Our target is 1-acyl-sn-glycerol-3-phosphate acyltransferase from an Actinomycetes bacterium.

Target sequence: MIPLYEVLERTRFRALLTRLYRVQVEGAENIPDTGPAVLVANHESLIDPWILALATRRHIRYMAKSEFFANPVLRLVMNLFGTFPVERGGGGAAALGRGGELLAAGEILGVFPQGTCLPFRDRPWHRGAARLALATGAPLLPVCIVGTERALRPHRPKLGRPRIRILVSRPIEVARTRPTVAAARALTRRLEEAIAELRRPYGPPAHAWID

Starting nanobody, numbered sequentially along the chain: QVQLVESGGGLVQAGGSLRLSCAASGRSSGFYWMGWYRQAPGKQRELVAAIYDDGRTSYGDFVKGRFTISRGNAKNTVYLQMNSLSVEDTAVYYCAAIDEDDDGLELDLLDDYAYWGQGTQVTVSS

Structure prediction before any mutation:
Amino acid sequence: MIPLYEVLERTRFRALLTRLYRVQVEGAENIPDTGPAVLVANHESLIDPWILALATRRHIRYMAKSEFFANPVLRLVMNLFGTFPVERGGGGAAALGRGGELLAAGEILGVFPQGTCLPFRDRPWHRGAARLALATGAPLLPVCIVGTERALRPHRPKLGRPRIRILVSRPIEVARTRPTVAAARALTRRLEEAIAELRRPYGPPAHAWID
Amino acid sequence: QVQLVESGGGLVQAGGSLRLSCAASGRSSGFYWMGWYRQAPGKQRELVAAIYDDGRTSYGDFVKGRFTISRGNAKNTVYLQMNSLSVEDTAVYYCAAIDEDDDGLELDLLDDYAYWGQGTQVTVSS
């Protein structure tokens, strides 16, 4: 039942989102068919986790703060897309431990290292995805999401139907090693640069400064 | 709970200088990134300057060498020296910081991932 439910839900949802936003996916072949990966994406809209899921048929796992599961509506939405709670902590060992378990199980983890989709996206990227990749040896896949800032934005609930693009870069292969601060910082810079390169033809988010 | 408090804002004549400071209080082990953003009326919040824990700095394009960000000795304080101010620099200036313990692995629908100050007004008169 669960496998059938997952296939049915993903097929309906994939078709719906693809038609609604005229979604184009480039580089989907870079996502491995099996084994662990950390998909690392820019974050411009609340819908980005659902949009990122359109890049692959594999189930992308997300972590979320446990308080989001207290609201019944948010809990339903989070559960539909395989999001699961992690105990609240300041970037603490709980999230790194759970991410490591998912990757050891051969699953794909989705991460948005900006930490927010608010309009001041010049904030530096967090290093958690890089730390996980170094600790586990899982490859990092840079993904650029284009156009979702025109679909749904936090604090400005105005819906639109923009054309959305999902651009998947080649994997960054990571040798398993102790995740030092310097190594995590350097790898995070590579992720930032890779996504900036993917985005260059499309320019910065169209209305980031209006919200 | 970490709190950021800005100070040093105010009224200044065009061509003048101001020094903004931001001090963090609360129970934090430190910050790997601290920075300044600004928001003028009717405009989007934009990066002014940022500094990393290794001393690396970044500036918005409009700064053009006029502003300098630096850290205080205590690692929980950041300064923004603003020289050659013009009327276009009039805005509310916000301090922001990211805890070195924050890994960015969780979705955050409430946007409490980074710490923000309340802002300090800078007004440049002609």
């Amino acid at each position: 039942m669960i496998p059938l439910y997952e296939v049915l839900e993903r097929t309906r949802f994939r078709a719906l989102l693809t038609r609604l936003y005229r979604v184009q996916v480039e580089g989907a072949e870079n996502i491995p068919d099996t084994g662990p990966a950390v998909l690392v994406a820019n974050h411009e809209s609340l819908i980005d986790p659902w949009i990122l899921a359109l890049a692959t048929r594999r189930h992308i796992r997300y972590m979320a703060k446990s308080e989001f599961f207290a609201n019944p509506v948010l809990r339903l939405v989070m559960n539909l897309f395989g999001t699961f709670p992690v105990e609240r902590g300041g970037g603490g060992a709980a999230a790194l431990g759970r991410g490591g378990e998912l990757l050891a199980a051969g699953e794909i983890l989705g991460v948005f290292p900006q930490g927010t989709c608010l309009p001041f996206r010049d904030r530096p990227w967090h290093r958690g995805a890089a730390r996980l990749a170094l600790a586990t040896g899982a490859p990092l896949l840079p993904v650029c999401i284009v156009g979702t800032e025109r679909a749904l934005r936090p604090h400005r609930p105005k819906l639109g139907r923009p054309r959305i693009r999902i651009l998947v870069s080649r994997p960054i292969e990571v040798a398993r090693t102790r995740p030092t601060v310097a190594a995590a910082r350097a790898l995070t810079r590579r992720l930032e640069e890779a996504i900036a390169e993917l985005r260059r033809p499309y320019g910065p988010p169209a209305h980031a400064w209006i919200d | 709970q970490v709190q950021l408090v800005e100070s040093g804002g105010g009224l200044v004549q065009a061509g003048g200088s101001l020094r903004l400071s931001c001090a963090a209080s609360g129970r934090s082990s430190g910050f790997y990134w601290m920075g300044w953003y600004r928001q003028a009326p009717g405009k989007q919040r934009e990066l002014v300057a940022a500094i990393y824990d290794d001393g690396r700095t970044s500036y918005g394009d409009f700064v053009k060498g006029r502003f300098t960000i630096s850290r205080g000795n205590a690692k929980n304080t950041v300064y923004l020296q603003m020289n050659s101010l013009s009327v276009e620099d009039t805005a509310v200036y916000y301090c922001a910081a990211i805890d070195e313990d924050d890994d960015g692995l969780e979705l955050d629908l409430l946007d409490d991932y980074a710490y923000w100050g309340q802002g300090t007004q800078v007004t440049v008169s002609s």

Every structure we discuss, and every gain, loss or tie, is computed rather than measured.

## Step 1: D54E

We begin in the binder's CDR2 with D54E. The aspartate rests against target R185 and forms a salt bridge with it.

The mutation is predicted to be neutral. Glutamate keeps that bridge and also reaches target R127, so an extra charge pair need not bring a gain. We keep D54.

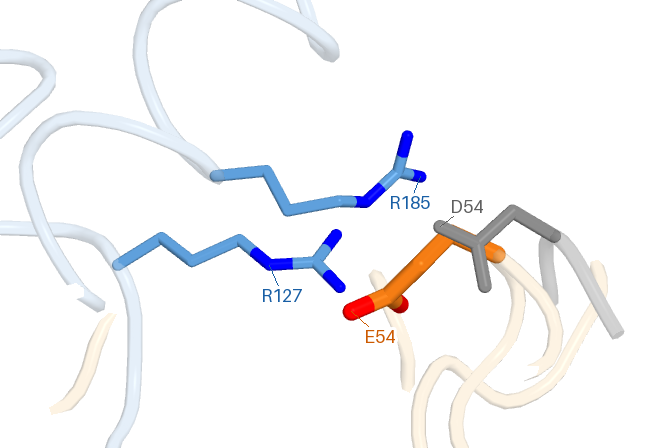
D54E beside target R127 and R185, with the old side chain gray, the new one orange and target residues blue. Throughout, dashed lines are the polar contacts of just the one model drawn; the description keeps to bonds found in a majority of the models.

## Step 2: E106G

In CDR3, E106G removes the side chain of a residue lying against target M63 and A64.

This variant ranks worse, and it cannot be placed reliably on the target. Glycine may leave the loop too flexible, though we have no contacts to confirm that. E106 stays.

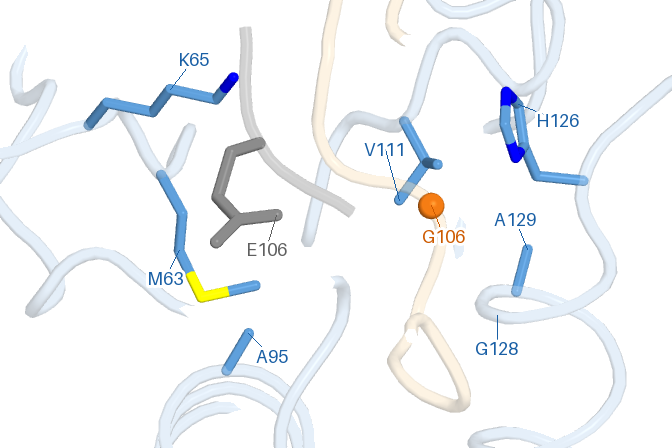
E106G laid onto the earlier design's pose, near target M63, K65 and A95.

## Step 3: A114V

Next comes A114V, at a CDR3 position with no consistent target contact.

The ranking is essentially unchanged. Valine finds no lasting partner either, which probably explains the tie. Elsewhere, binder E106 meets target A95, while binder D103 loses its salt bridge to target R131. We leave the alanine in place.

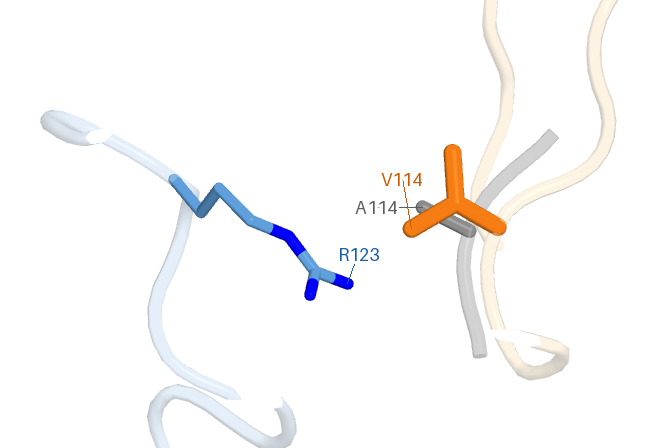
A114V, shown with target R123.

## Step 4: Y32M

Now to CDR1, and Y32M. The tyrosine lies against target H126 and R127 and hydrogen bonds to the backbone of target W125.

The result is a far better predicted binder, and it becomes our working design. Methionine gives up the hydrogen bond but stays against R127. Meanwhile, binder E100 gains a backbone hydrogen bond to target R131 and touches target V181. A slimmer, flexible nonpolar side chain may let the neighboring CDR3 settle more closely.

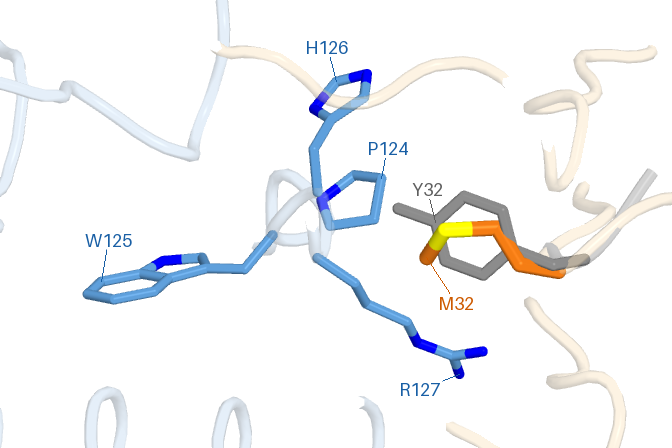
Y32M alongside target P124, W125, H126 and R127.

## Step 5: D103Q and Y113K

Here D103Q and Y113K arrive together in CDR3. Binder D103 touches target L96 and G128, shares a backbone hydrogen bond with G128, and forms a salt bridge with target R131. Binder Y113 rests on target G115 and H126.

The pair is predicted to be beneficial, and both join the working design. Glutamine preserves the L96 and G128 interactions, hydrogen bonds to R131, and reaches target G92. Lysine still touches G115 but brings its positive charge near target K65. Perhaps the glutamine's broader fit outweighs that repulsion, but we cannot credit either mutation separately.

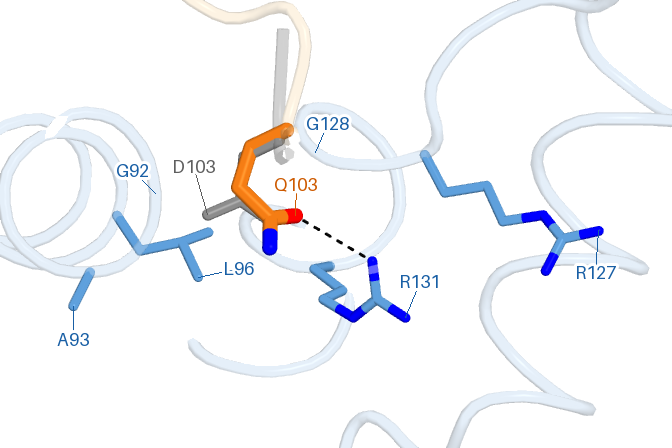
D103Q among target G92, L96, G128 and R131.

## Step 6: D112L

D112L makes a charged CDR3 position hydrophobic. The aspartate's link to the target is a backbone hydrogen bond with R123.

We get a neutral prediction. Leucine leans on target F120 instead, and binder W33 and Y52 gain hydrogen bonds to target D122, while binder D102 loses its backbone hydrogen bond to target H126. The gains and losses appear to cancel, and D112 remains.

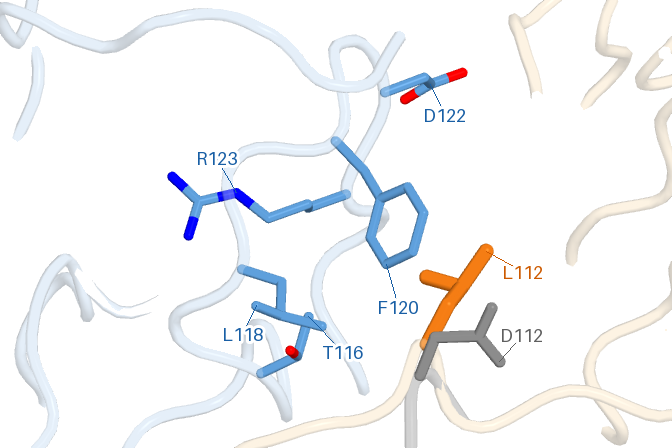
D112L with target F120, D122 and R123.

## Step 7: M32E and D53H

This step combines M32E with D53H. Binder M32 sits against target P124 and R127, while D53, in CDR2, forms salt bridges with target R127 and R185.

Together they are computed to be strongly unfavorable, and neither is kept. Glutamate takes over the bridges to those arginines, and histidine hydrogen bonds to R185. But binder D54 loses its bridge to R185, and binder E100 its bridge to R127. Moving the negative charge seems to upset a wider network, although either mutation could be responsible.

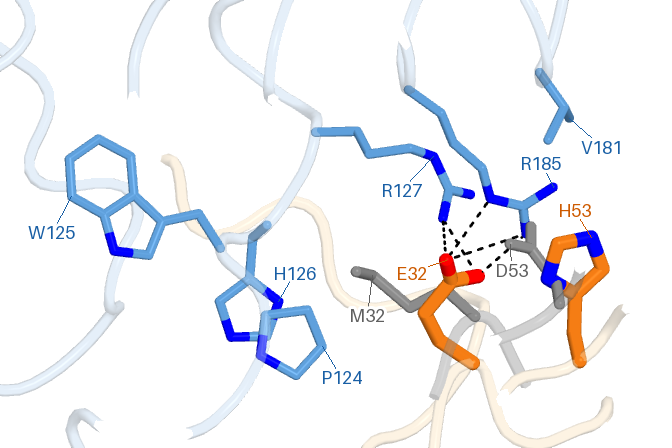
M32E and D53H near target P124, R127 and R185.

## Step 8: Q103V and L105S

Back in CDR3, consider Q103V with L105S. The glutamine touches target G92 and L96 and hydrogen bonds to G128 and R131. The leucine occupies a largely hydrophobic pocket formed by target M63, A95, L96, V111, G128 and L132.

This design ranks far worse and is set aside. Valine retains only L96, and serine just grazes target R88. The binder shifts, and its L107 loses a backbone hydrogen bond with target M63. Emptying the pocket is a plausible cause, but so is losing the glutamine's hydrogen bonds.

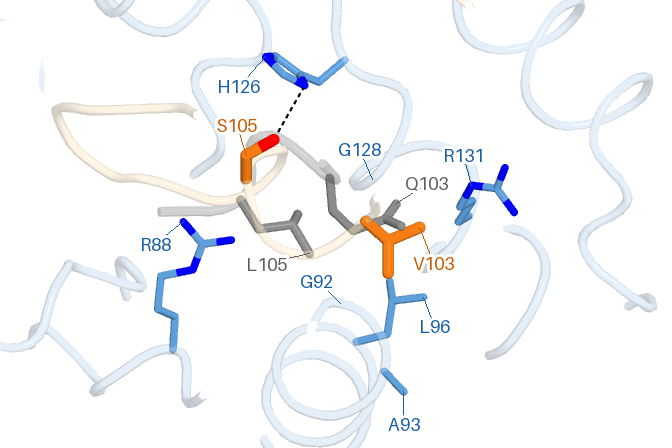
Q103V and L105S with target R88, L96, G128 and R131.

## Step 9: D108L

With D108L, we replace the CDR3 aspartate that forms a salt bridge with target K65.

The mutation is predicted to be strongly deleterious. The binder repositions, with the new leucine against target P49, M78, F81 and T83 and its backbone bonded to that of M63. Notice that P49 and M63 are partners of binder L107 in the working design, so the loop may have slipped out of register. Binder D54 also loses its bridge to target R185. We retain D108.

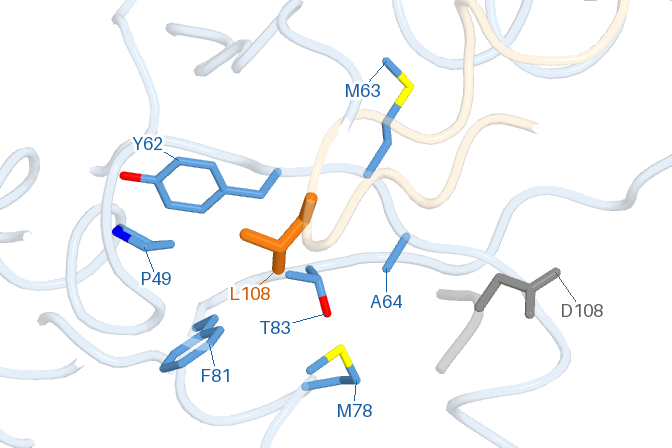
D108L, with the old binder laid onto the new pose, near target P49, M63, M78, F81 and T83.

## Step 10: M32W

What about M32W? It puts a large aromatic side chain where methionine meets target P124 and R127.

Tryptophan makes a much poorer predicted binder, so methionine stays. The ring lies along target P124, W125 and H126, but the R127 contact is gone. Binder E100 loses its salt bridge to target R131, and binder Q103 no longer nestles against target G128. The bulk here probably disturbs the seating of CDR3.

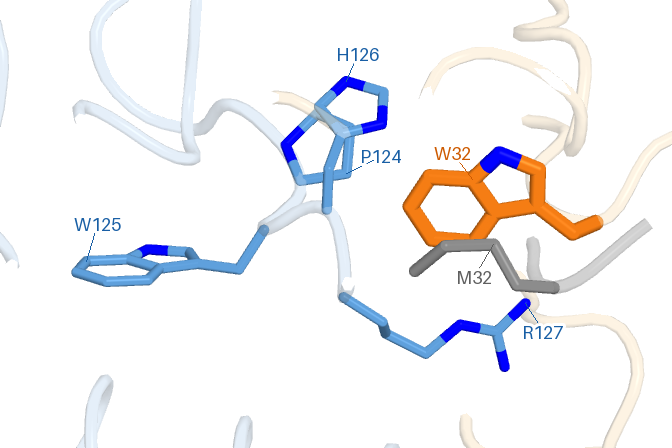
M32W beside target P124, W125, H126 and R127.

## Step 11: G104F

G104F adds a ring to a CDR3 glycine that only brushes target V111, F112, P113 and H126.

It is computed to be highly unfavorable, and we keep the glycine. Phenylalanine does contact target P113, Q114, G115 and H126. However, binder D102 lets go of H126, and binder D112 loses its backbone hydrogen bond to target R123. The loop may need glycine's small size or its backbone freedom here.

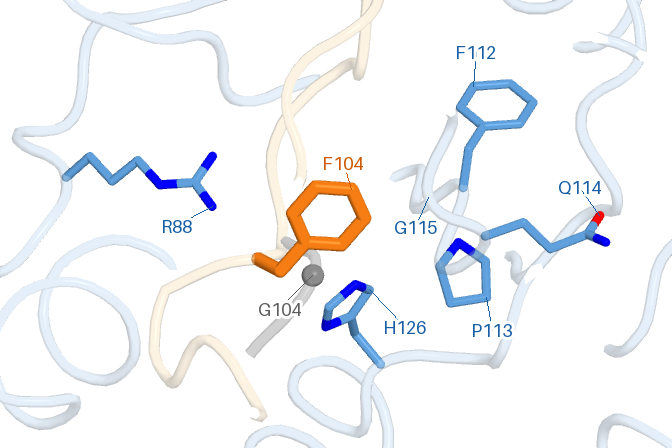
G104F with target P113, Q114, G115 and H126.

## Step 12: M32Y

M32Y restores the starting tyrosine, now alongside binder Q103 and K113. It replaces the methionine that touches target P124 and R127.

The reversion ranks far worse and is dropped. Tyrosine recovers its hydrogen bond to the backbone of target W125, yet binder E100 and D108 lose their salt bridges to target R131 and K65, respectively. As with tryptophan, an aromatic ring seems to make local contacts at the expense of CDR3.

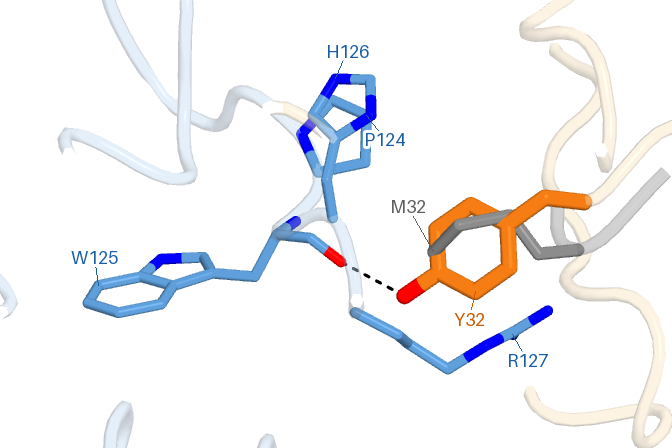
M32Y next to target P124, W125, H126 and R127.

## Step 13: M32Q and G104Q

Now M32Q and G104Q introduce glutamines at both positions. The methionine rests on target P124 and R127, and the glycine makes only glancing contact around target P113 and H126.

The combination is predicted to be severely deleterious and is discarded. No dependable bound arrangement emerges, so contacts cannot explain it. Polarity at binder position 32, bulk at 104, or both might be to blame.

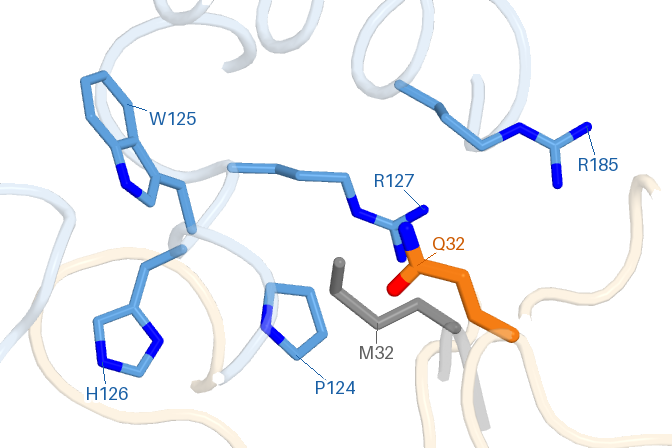
M32Q, shown with target P124, H126, R127 and R185.

## Step 14: Y52F

Y52F takes the hydroxyl off a CDR2 tyrosine that lies against target P124.

The two designs rank about equally. Phenylalanine sits on the same proline, suggesting that the ring supplies the contact and the hydroxyl adds little. The working design keeps Y52.

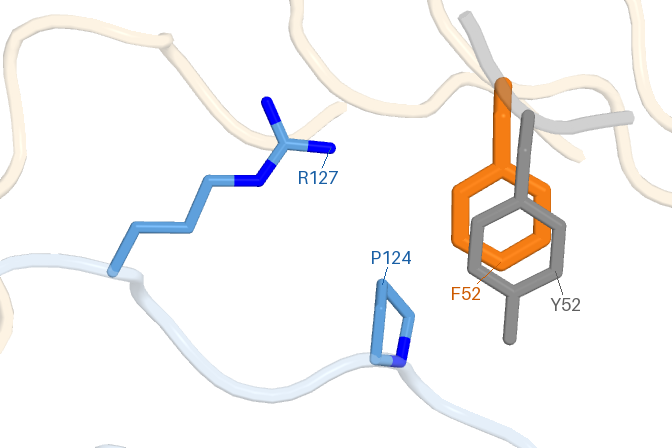
Y52F near target P124 and R127.

## Step 15: L109P

L109P places a proline in CDR3, where the leucine touches target L46.

This mutation is computed to be favorable, and we carry it forward. Proline keeps L46 and adds target F68, while its backbone hydrogen bonds to target T116 and to the backbone of C117. Binder L107 also picks up target A64. Proline restricts backbone motion, so it may hold the loop in a shape that presents its carbonyl to these partners.

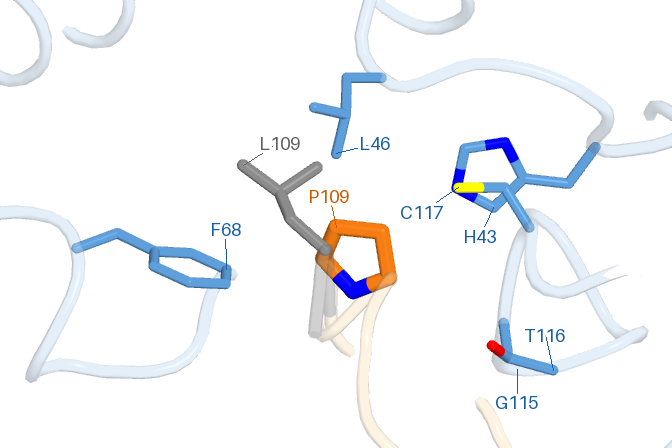
L109P among target L46, F68, T116 and C117.

## What this target wants

Our best design carries Y32M, D103Q, L109P and Y113K. It ranks far better than the start, and its interface is predicted with confidence.

Final sequence: QVQLVESGGGLVQAGGSLRLSCAASGRSSGFMWMGWYRQAPGKQRELVAAIYDDGRTSYGDFVKGRFTISRGNAKNTVYLQMNSLSVEDTAVYYCAAIDEDDQGLELDPLDDKAYWGQGTQVTVSS

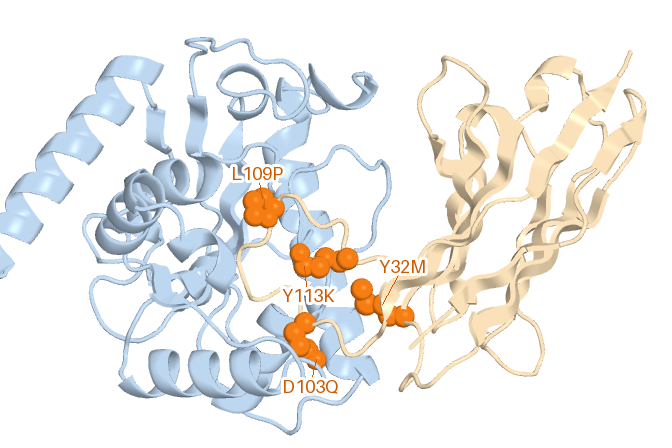
The final complex, with the target pale blue, the binder pale orange and side chains that differ from the start as orange spheres.

CDR3 carries much of this interface. The predictions favor hydrophobic side chains at binder L105, in the pocket around target M63 and L96, and at binder L107, beside target P49 and F112. L105 changes only as part of a pair, and L107 is untested. Around them, the predictions favor glycine at 104, glutamate over glycine at 106, and proline at 109, with Q103 and K113 supported jointly.

They also favor acidic residues facing the target's basic ones: binder D53, D54 and E100 toward the patch of target R127, R131 and R185, and binder D108 toward target K65. At binder position 32, flexible, nonpolar methionine is the best residue tried, while either tyrosine or phenylalanine serves at 52.

The predictions argue against aromatic rings at binder position 32, bulk at 104, leucine at 108, and the paired changes that rearrange the charge network or empty the hydrophobic pocket. Several of those variants make new local contacts while losing others farther away, so judge each mutation by what happens to the whole interface.